# Mutating a minibinder against a phage head completion protein

The target was a phage head completion protein from Eubacteriales.

Target sequence: MRLRNLKAYTLYKAKYVLDDERNQVLDGYEEIAHIYADIQPCKGEVKVQLYGKEITKYLTVYMNIQEGVEEGLYIEANGKYYEIQAIEKWQTHMRFDIKVVV

Starting minibinder, 83 residues: SRLEELERKLREIINRVKERLEELRREFESGRMSEEEAAEAGIKAINEALDQLEREGFPEEFFKRAFFELIYIFVNILGSPRQ

Computed backbone of the complex, before any changes:
Amino acid sequence: MRLRNLKAYTLYKAKYVLDDERNQVLDGYEEIAHIYADIQPCKGEVKVQLYGKEITKYLTVYMNIQEGVEEGLYIEANGKYYEIQAIEKWQTHMRFDIKVVV
Amino acid sequence: SRLEELERKLREIINRVKERLEELRREFESGRMSEEEAAEAGIKAINEALDQLEREGFPEEFFKRAFFELIYIFVNILGSPRQ
Repeated sequence: MRLRNLKAYTLYKAKYVLDDERNQVLDGYEEIAHIYADIQPCKGEVKVQLYGKEITKYLTVYMNIQEGVEEGLYIEANGKYYEIQAIEKWQTHMRFDIKVVV
Repeated sequence: SRLEELERKLREIINRVKERLEELRREFESGRMSEEEAAEAGIKAINEALDQLEREGFPEEFFKRAFFELIYIFVNILGSPRQ
């Protein structure tokens, strides 16, 4: 694993509104923070076993520990939104996968 | 030893980036540079340092250490200019 390409990304929270039938529908994304990370394609034998054919829908994020970065929030990358999955926290950093929102 | 030489060189590279980041903070605080311009310049400085480590043949574990240490320094110096 080669951590080589730091970039700035935006962390988002999903916004919901009620439609005419009182159902919650997605109304976009609200920016809540900037993060600095290396985001790479999801790969490796364990991840292939976990995601199978859907592994191409995931990216892996490496960043320092930062308050407010939580499962279920979103990151915008390459013109797409990705939902944060379960977060692995280590002593000095955190790692997590993100799944594309189509 | 070779390990001690690599550690010394890594520290030198990191300190050089830290000095650059502190200069960028001063440019932002003085109004000569916007918050976004300072952040972009800081990111560029970090990526250039990582490129230097690769050109000089540093082992992969040094890249991981440098990456996270440089981000930590970046956030401490430039990461809260909005306050």

The site combined the target's N-terminal loop, where Arg2 and Arg4 lay among the hydrophobic Leu3 and Leu6, with strands bearing Tyr36, Asp38, Tyr62, Met63, Asn64 and His93. The binder met it with helices 2 and 3. All structures and binding effects here were computed estimates and would need experimental confirmation. Each step mutated the incumbent, the best design so far.

## The hydrophobic contacts and their charged neighbors

Step 1 changed Glu54 to Trp in helix 2 and Phe67 to Leu in helix 3. Glu54 had formed salt bridges with target Arg2 and Arg4, while Phe67 had rested on target Leu3, Leu6 and Asp38. Predicted binding was greatly reduced. No reliable binding geometry emerged, and either lost charge pairing or lost aromatic bulk could have been responsible.

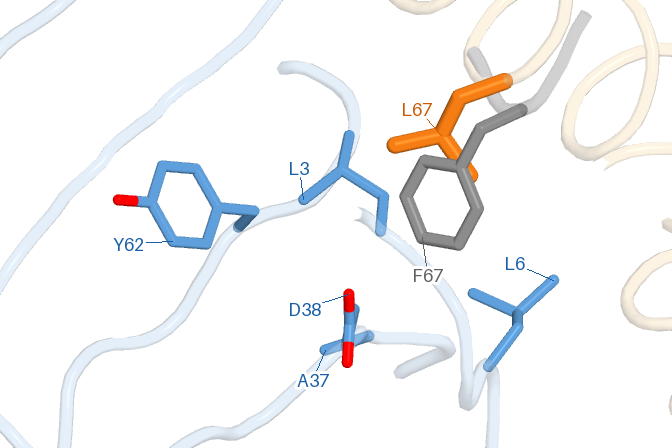
Phe67 to Leu, with the old side chain gray, the new one orange, and target Leu3, Leu6, Ala37, Asp38 and Tyr62 blue. Only one of the repeated predictions is pictured each time, with dashes for its possible hydrogen bonds; some don't hold up in repeat predictions, and the text doesn't count them.

Step 2 combined Ile43 to Arg in helix 2 with Phe68 to Lys in helix 3. Ile43 had touched target Leu6 and Tyr36. Phe68 had nestled against target Leu3, Tyr62, Met63 and His93, its backbone hydrogen-bonding to target Asn64. The calculation strongly disfavored the pair. Placement became uncertain, plausibly because charges had entered hydrophobic contacts.

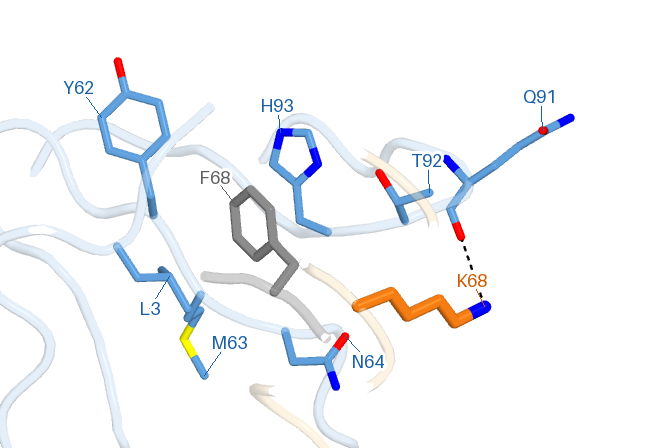
Phe68 to Lys, near target Leu3, Tyr62, Met63, Asn64 and His93.

Step 3 changed only Phe68 to Leu, at the contact with target Tyr62, Met63 and His93. This was predicted to impair binding. The complex was poorly defined, suggesting that a smaller hydrophobic group could not replace the ring.

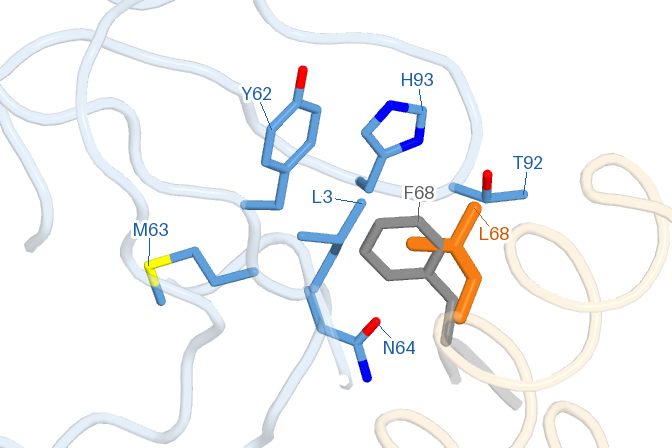
Phe68 to Leu, beside target Leu3, Tyr62, Met63 and His93.

Step 4 mutated Ile46 to Lys, where helix 2 had leaned on target Leu6. Predicted binding was sharply reduced. No dependable arrangement was found, perhaps because burying an amine against leucine is costly.

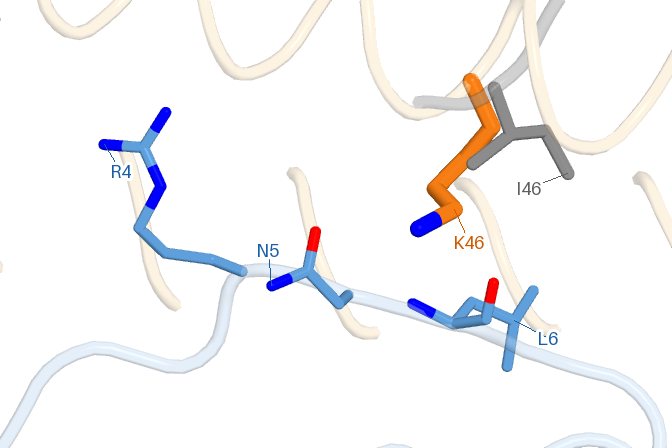
Ile46 to Lys, with target Arg4, Asn5 and Leu6.

Step 5 paired Glu60 to Ala with Phe68 to Trp, altering helix 3 at target Arg2 and the target's Tyr62 patch, respectively. The pair was expected to hurt binding. With the binder's position unresolved, a lost arginine contact could not be distinguished from an oversized ring.

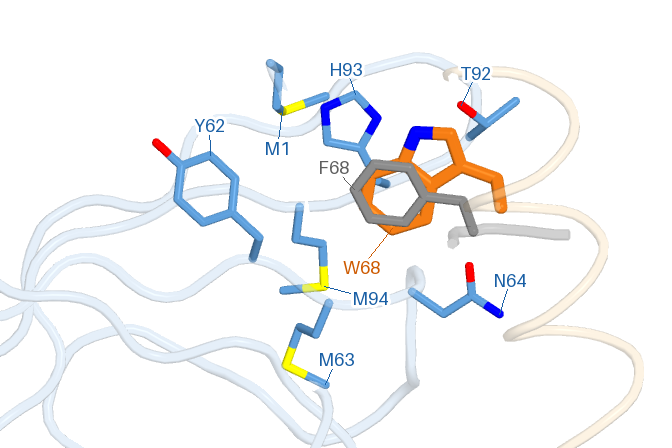
Phe68 to Trp, near target Tyr62, Met63, Asn64 and His93.

Step 6 made Glu60 to Tyr and Phe74 to Ser in helix 3, replacing contacts with target Arg2 and Tyr36, respectively. The calculation disfavored them and gave no trustworthy complex. Removing either the acid near arginine or the hydrophobic cover on tyrosine might explain this.

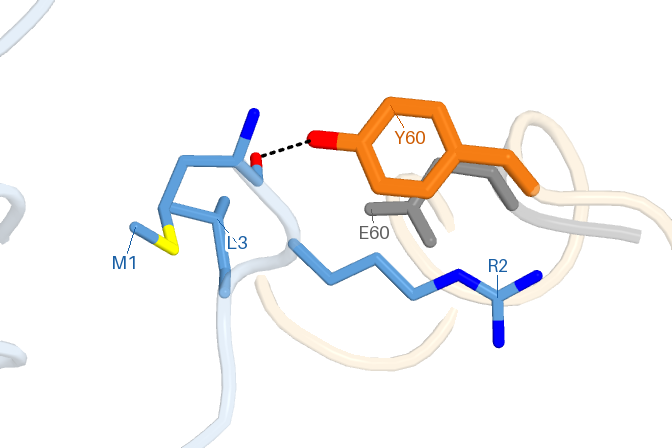
Glu60 to Tyr, with target Met1, Arg2 and Leu3.

Step 7 isolated Ile43 to Arg, at the contact with target Leu6 and Tyr36. Predicted binding was reduced, and placement was again uncertain. This patch probably preferred a nonpolar partner, and the larger loss in step 2 suggested that Lys68 had added its own penalty.

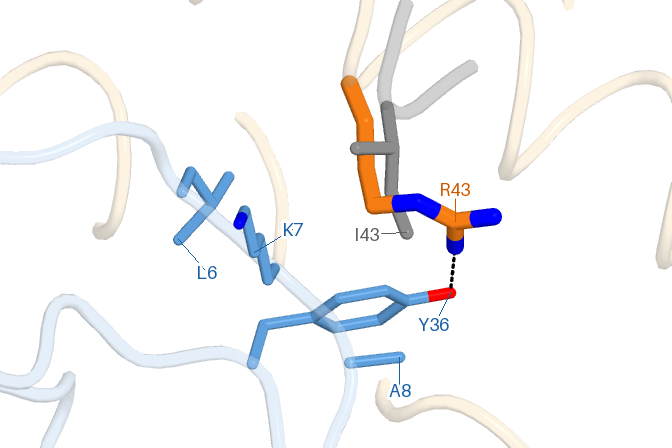
Ile43 to Arg, beside target Leu6, Lys7, Ala8 and Tyr36.

## Helix 3 and the target's N-terminus

Step 8, still from the starting design, changed Glu60 to Asp and Lys64 to Pro. Glu60 had lain against target Arg2, while Lys64 had only grazed target Leu3. Predicted binding was improved, and both mutations entered the incumbent. Asp60 formed a salt bridge with Arg2 and Pro64 settled against Leu3, although binder Asp51 lost its bridge to target Arg4. The shorter acid may have aligned its charge better, and proline's nonpolar ring may have suited leucine, but neither was tested alone.

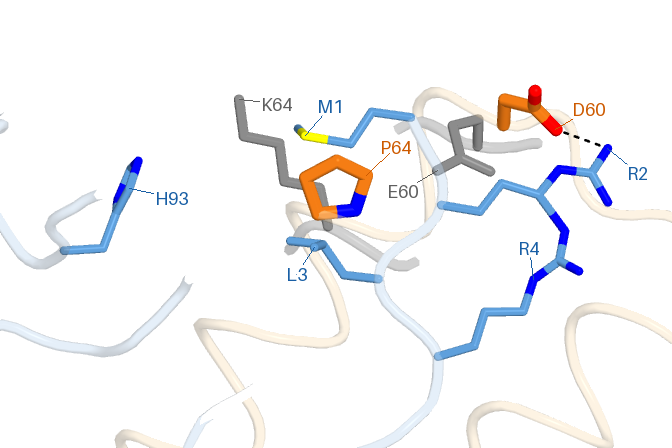
Glu60 to Asp and Lys64 to Pro, near target Arg2, Leu3 and Arg4.

Step 9 combined Phe67 to Met with Tyr72 to Phe, both in helix 3. Phe67 had contacted target Leu3, Leu6, Asp38 and Tyr62, whereas Tyr72 had scarcely reached target Asn64. The variant was inferior by the score. Met67 traded Tyr62 for target Arg4, and Phe72 remained peripheral. Losing the ring at 67 was a plausible cause, though not an isolated one.

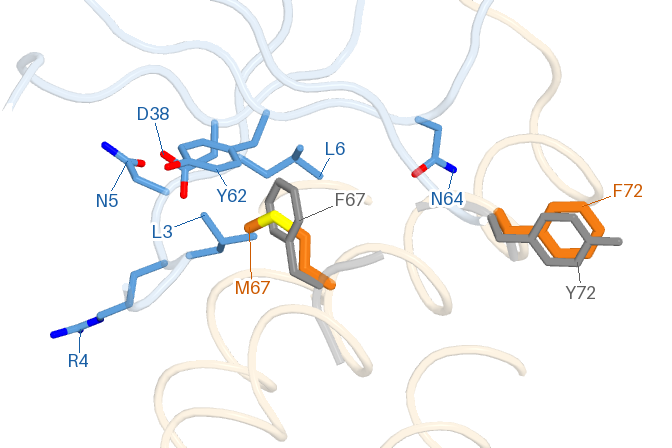
Phe67 to Met and Tyr72 to Phe, with target Leu3, Leu6, Asp38, Tyr62 and Asn64.

Step 10 made Glu54 to Tyr and Pro64 to Arg. The glutamate had paired with target Arg4, and the proline had touched target Leu3. These mutations were predicted to impair binding. Tyr54 lay against target Arg2 and Arg4 without a salt bridge, and Arg64 merely brushed target Met1 and Leu3. A new hydrogen bond from binder Asp60 to the Met1 backbone apparently could not offset poorer charge matching and packing.

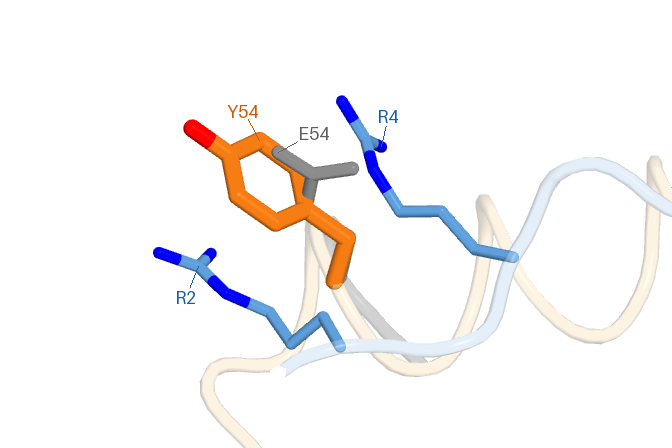
Glu54 to Tyr, beside target Arg2 and Arg4.

## Helix 3 and the target's strands

Step 11 changed Phe74 to Leu, opposite target Tyr36. The calculation favored it, and it was carried forward. Leu74 kept the Tyr36 contact, and binder Val75 joined it. The smaller, still hydrophobic side chain may have let the helix sit closer.

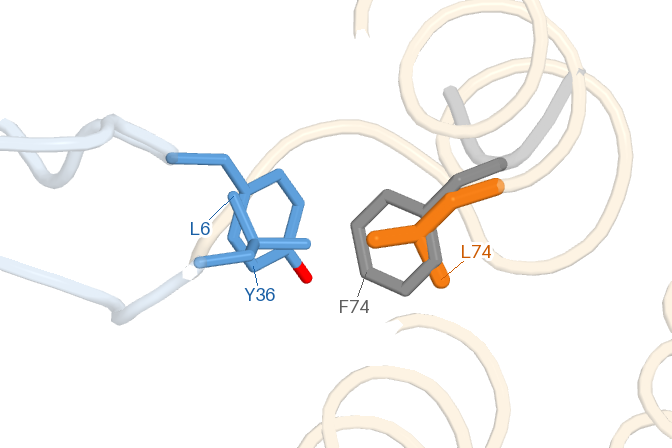
Phe74 to Leu, with target Leu6 and Tyr36.

Step 12 mutated Ile71 to Thr, where the binder had pressed against target Leu6 and Asn64. The result was superior by the score and became the incumbent. Thr71 only skimmed target Leu6, Tyr36 and Asn64, while binder Asp51 regained its salt bridge with target Arg4. The local contacts did not explain the gain, though less bulk may have eased the fit elsewhere.

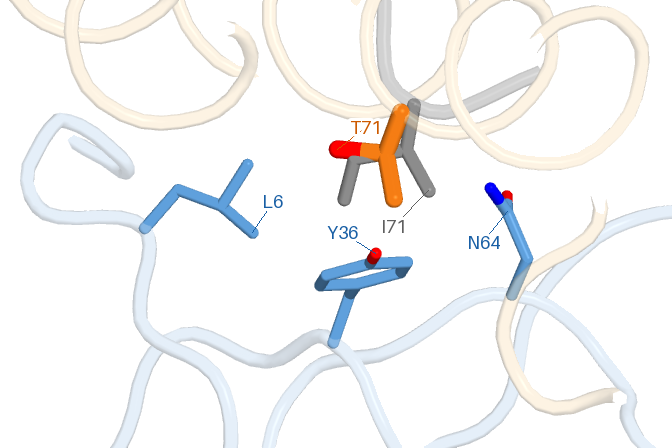
Ile71 to Thr, near target Leu6, Tyr36 and Asn64.

## Both helices along the target's N-terminal loop

Step 13 paired Ile46 to Ala in helix 2 with Phe63 to Tyr in helix 3. These residues had touched target Leu6 and Arg2, respectively. Predicted binding was greatly reduced. Ala46 hardly reached Leu6, while Tyr63 contacted both Arg2 and target Arg4. Binder Thr71 gained a hydrogen bond to target Asn64, and binder Leu74 reached Leu6. A cavity left by alanine or a poorly accommodated tyrosine hydroxyl could have outweighed these additions.

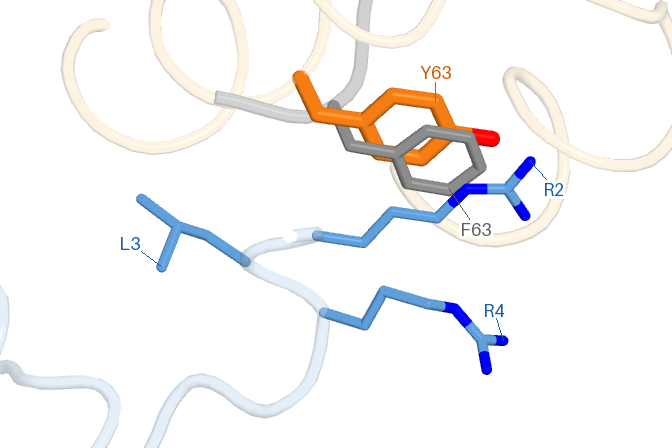
Phe63 to Tyr, with target Arg2, Leu3 and Arg4.

Step 14 changed Asn47 to Leu in helix 2. Asn47 had touched target Asn5 and Leu6 and hydrogen-bonded to the Leu6 backbone. The mutation was expected to hurt binding severely. Leu47 still touched Leu6 but lacked the amide, probably leaving that backbone without a polar partner. Binder Phe67 also lost target Ala37, although binder Thr71 gained a hydrogen bond to target Asn64.

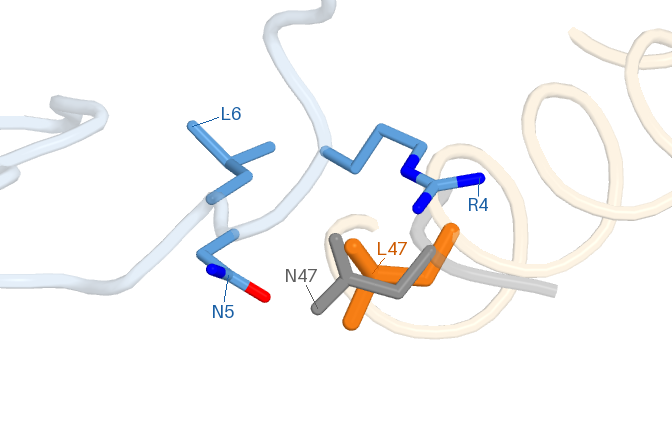
Asn47 to Leu, beside target Arg4, Asn5 and Leu6.

Step 15 made Leu50 to Tyr in helix 2 and Phe63 to Leu, at contacts with target Arg4 and Arg2, respectively. The pair was far inferior by the score. Tyr50 touched target Leu3 and Arg4 and hydrogen-bonded to the Leu3 backbone, but Leu63 made no consistent contact. Binder Asp51 lost its bridge to Arg4, and binder Phe67 lost target Ala37. Redistributing bulk may have unsettled the loop's fit.

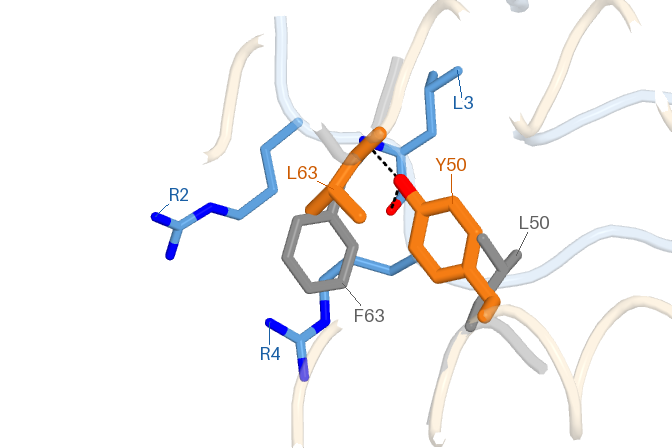
Leu50 to Tyr and Phe63 to Leu, near target Arg2, Leu3 and Arg4.

Step 16 tested Phe67 to Leu alone. The ring had spanned target Leu3, Leu6, Ala37 and Asp38. Predicted binding was reduced. Leu67 reached only the two leucines, binder Asp51 lost its bridge to target Arg4, and binder Phe63 left target Arg2. Binder Asn47 gained a hydrogen bond to target Asn5, and binder Asp60 a bridge to Arg4. Consistent with steps 1 and 9, the broad ring seemed better suited to linking loop and strand.

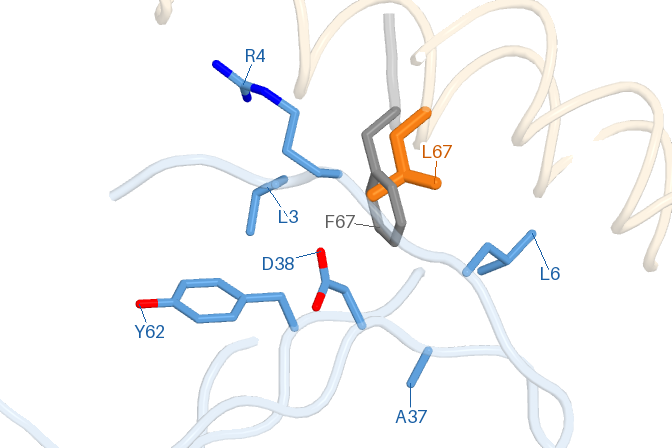
Phe67 to Leu, with target Leu3, Leu6, Ala37 and Asp38.

## The whole interface

The best design came from step 12 and carried Glu60 to Asp, Lys64 to Pro, Ile71 to Thr and Phe74 to Leu. Its predicted binding was greatly improved over the start, and its interface was modelled with confidence.

Final sequence: SRLEELERKLREIINRVKERLEELRREFESGRMSEEEAAEAGIKAINEALDQLEREGFPDEFFPRAFFELTYILVNILGSPRQ

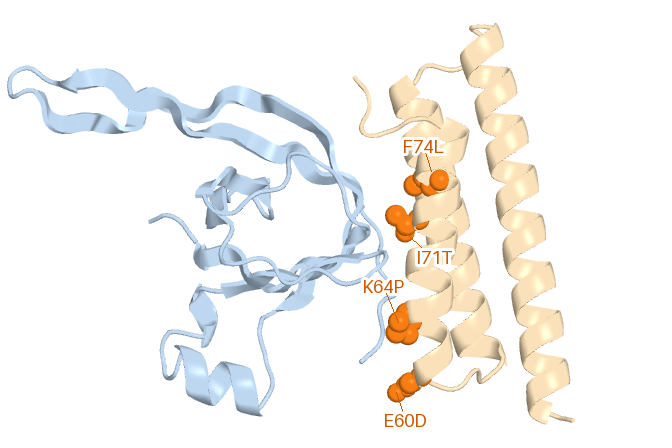
The final complex, with the target pale blue, the binder pale orange and side chains differing from the start as orange spheres.

The predictions favored a binder that enclosed the target's Leu3 and Leu6 and neighboring strands with hydrophobic side chains: isoleucine at binder positions 43 and 46, and phenylalanine at 67 and 68. They also favored binder Asn47, whose amide could hydrogen-bond to the loop backbone. Target Arg2 and Arg4 were best met by acids at binder positions 51, 54 and 60, with Leu50 and Phe63 alongside. Smaller residues suited other parts of helix 3: Pro64 together with Asp60, Thr71, and a still hydrophobic Leu74 against target Tyr36.

The calculations argued against positive charges in the hydrophobic contacts, shrinking binder Phe67 or Phe68, and making position 47 nonpolar. Every variant that removed an acid facing the arginines was also disfavored, though each carried a second mutation. New hydrogen bonds did not rescue predicted binding when these central contacts were lost.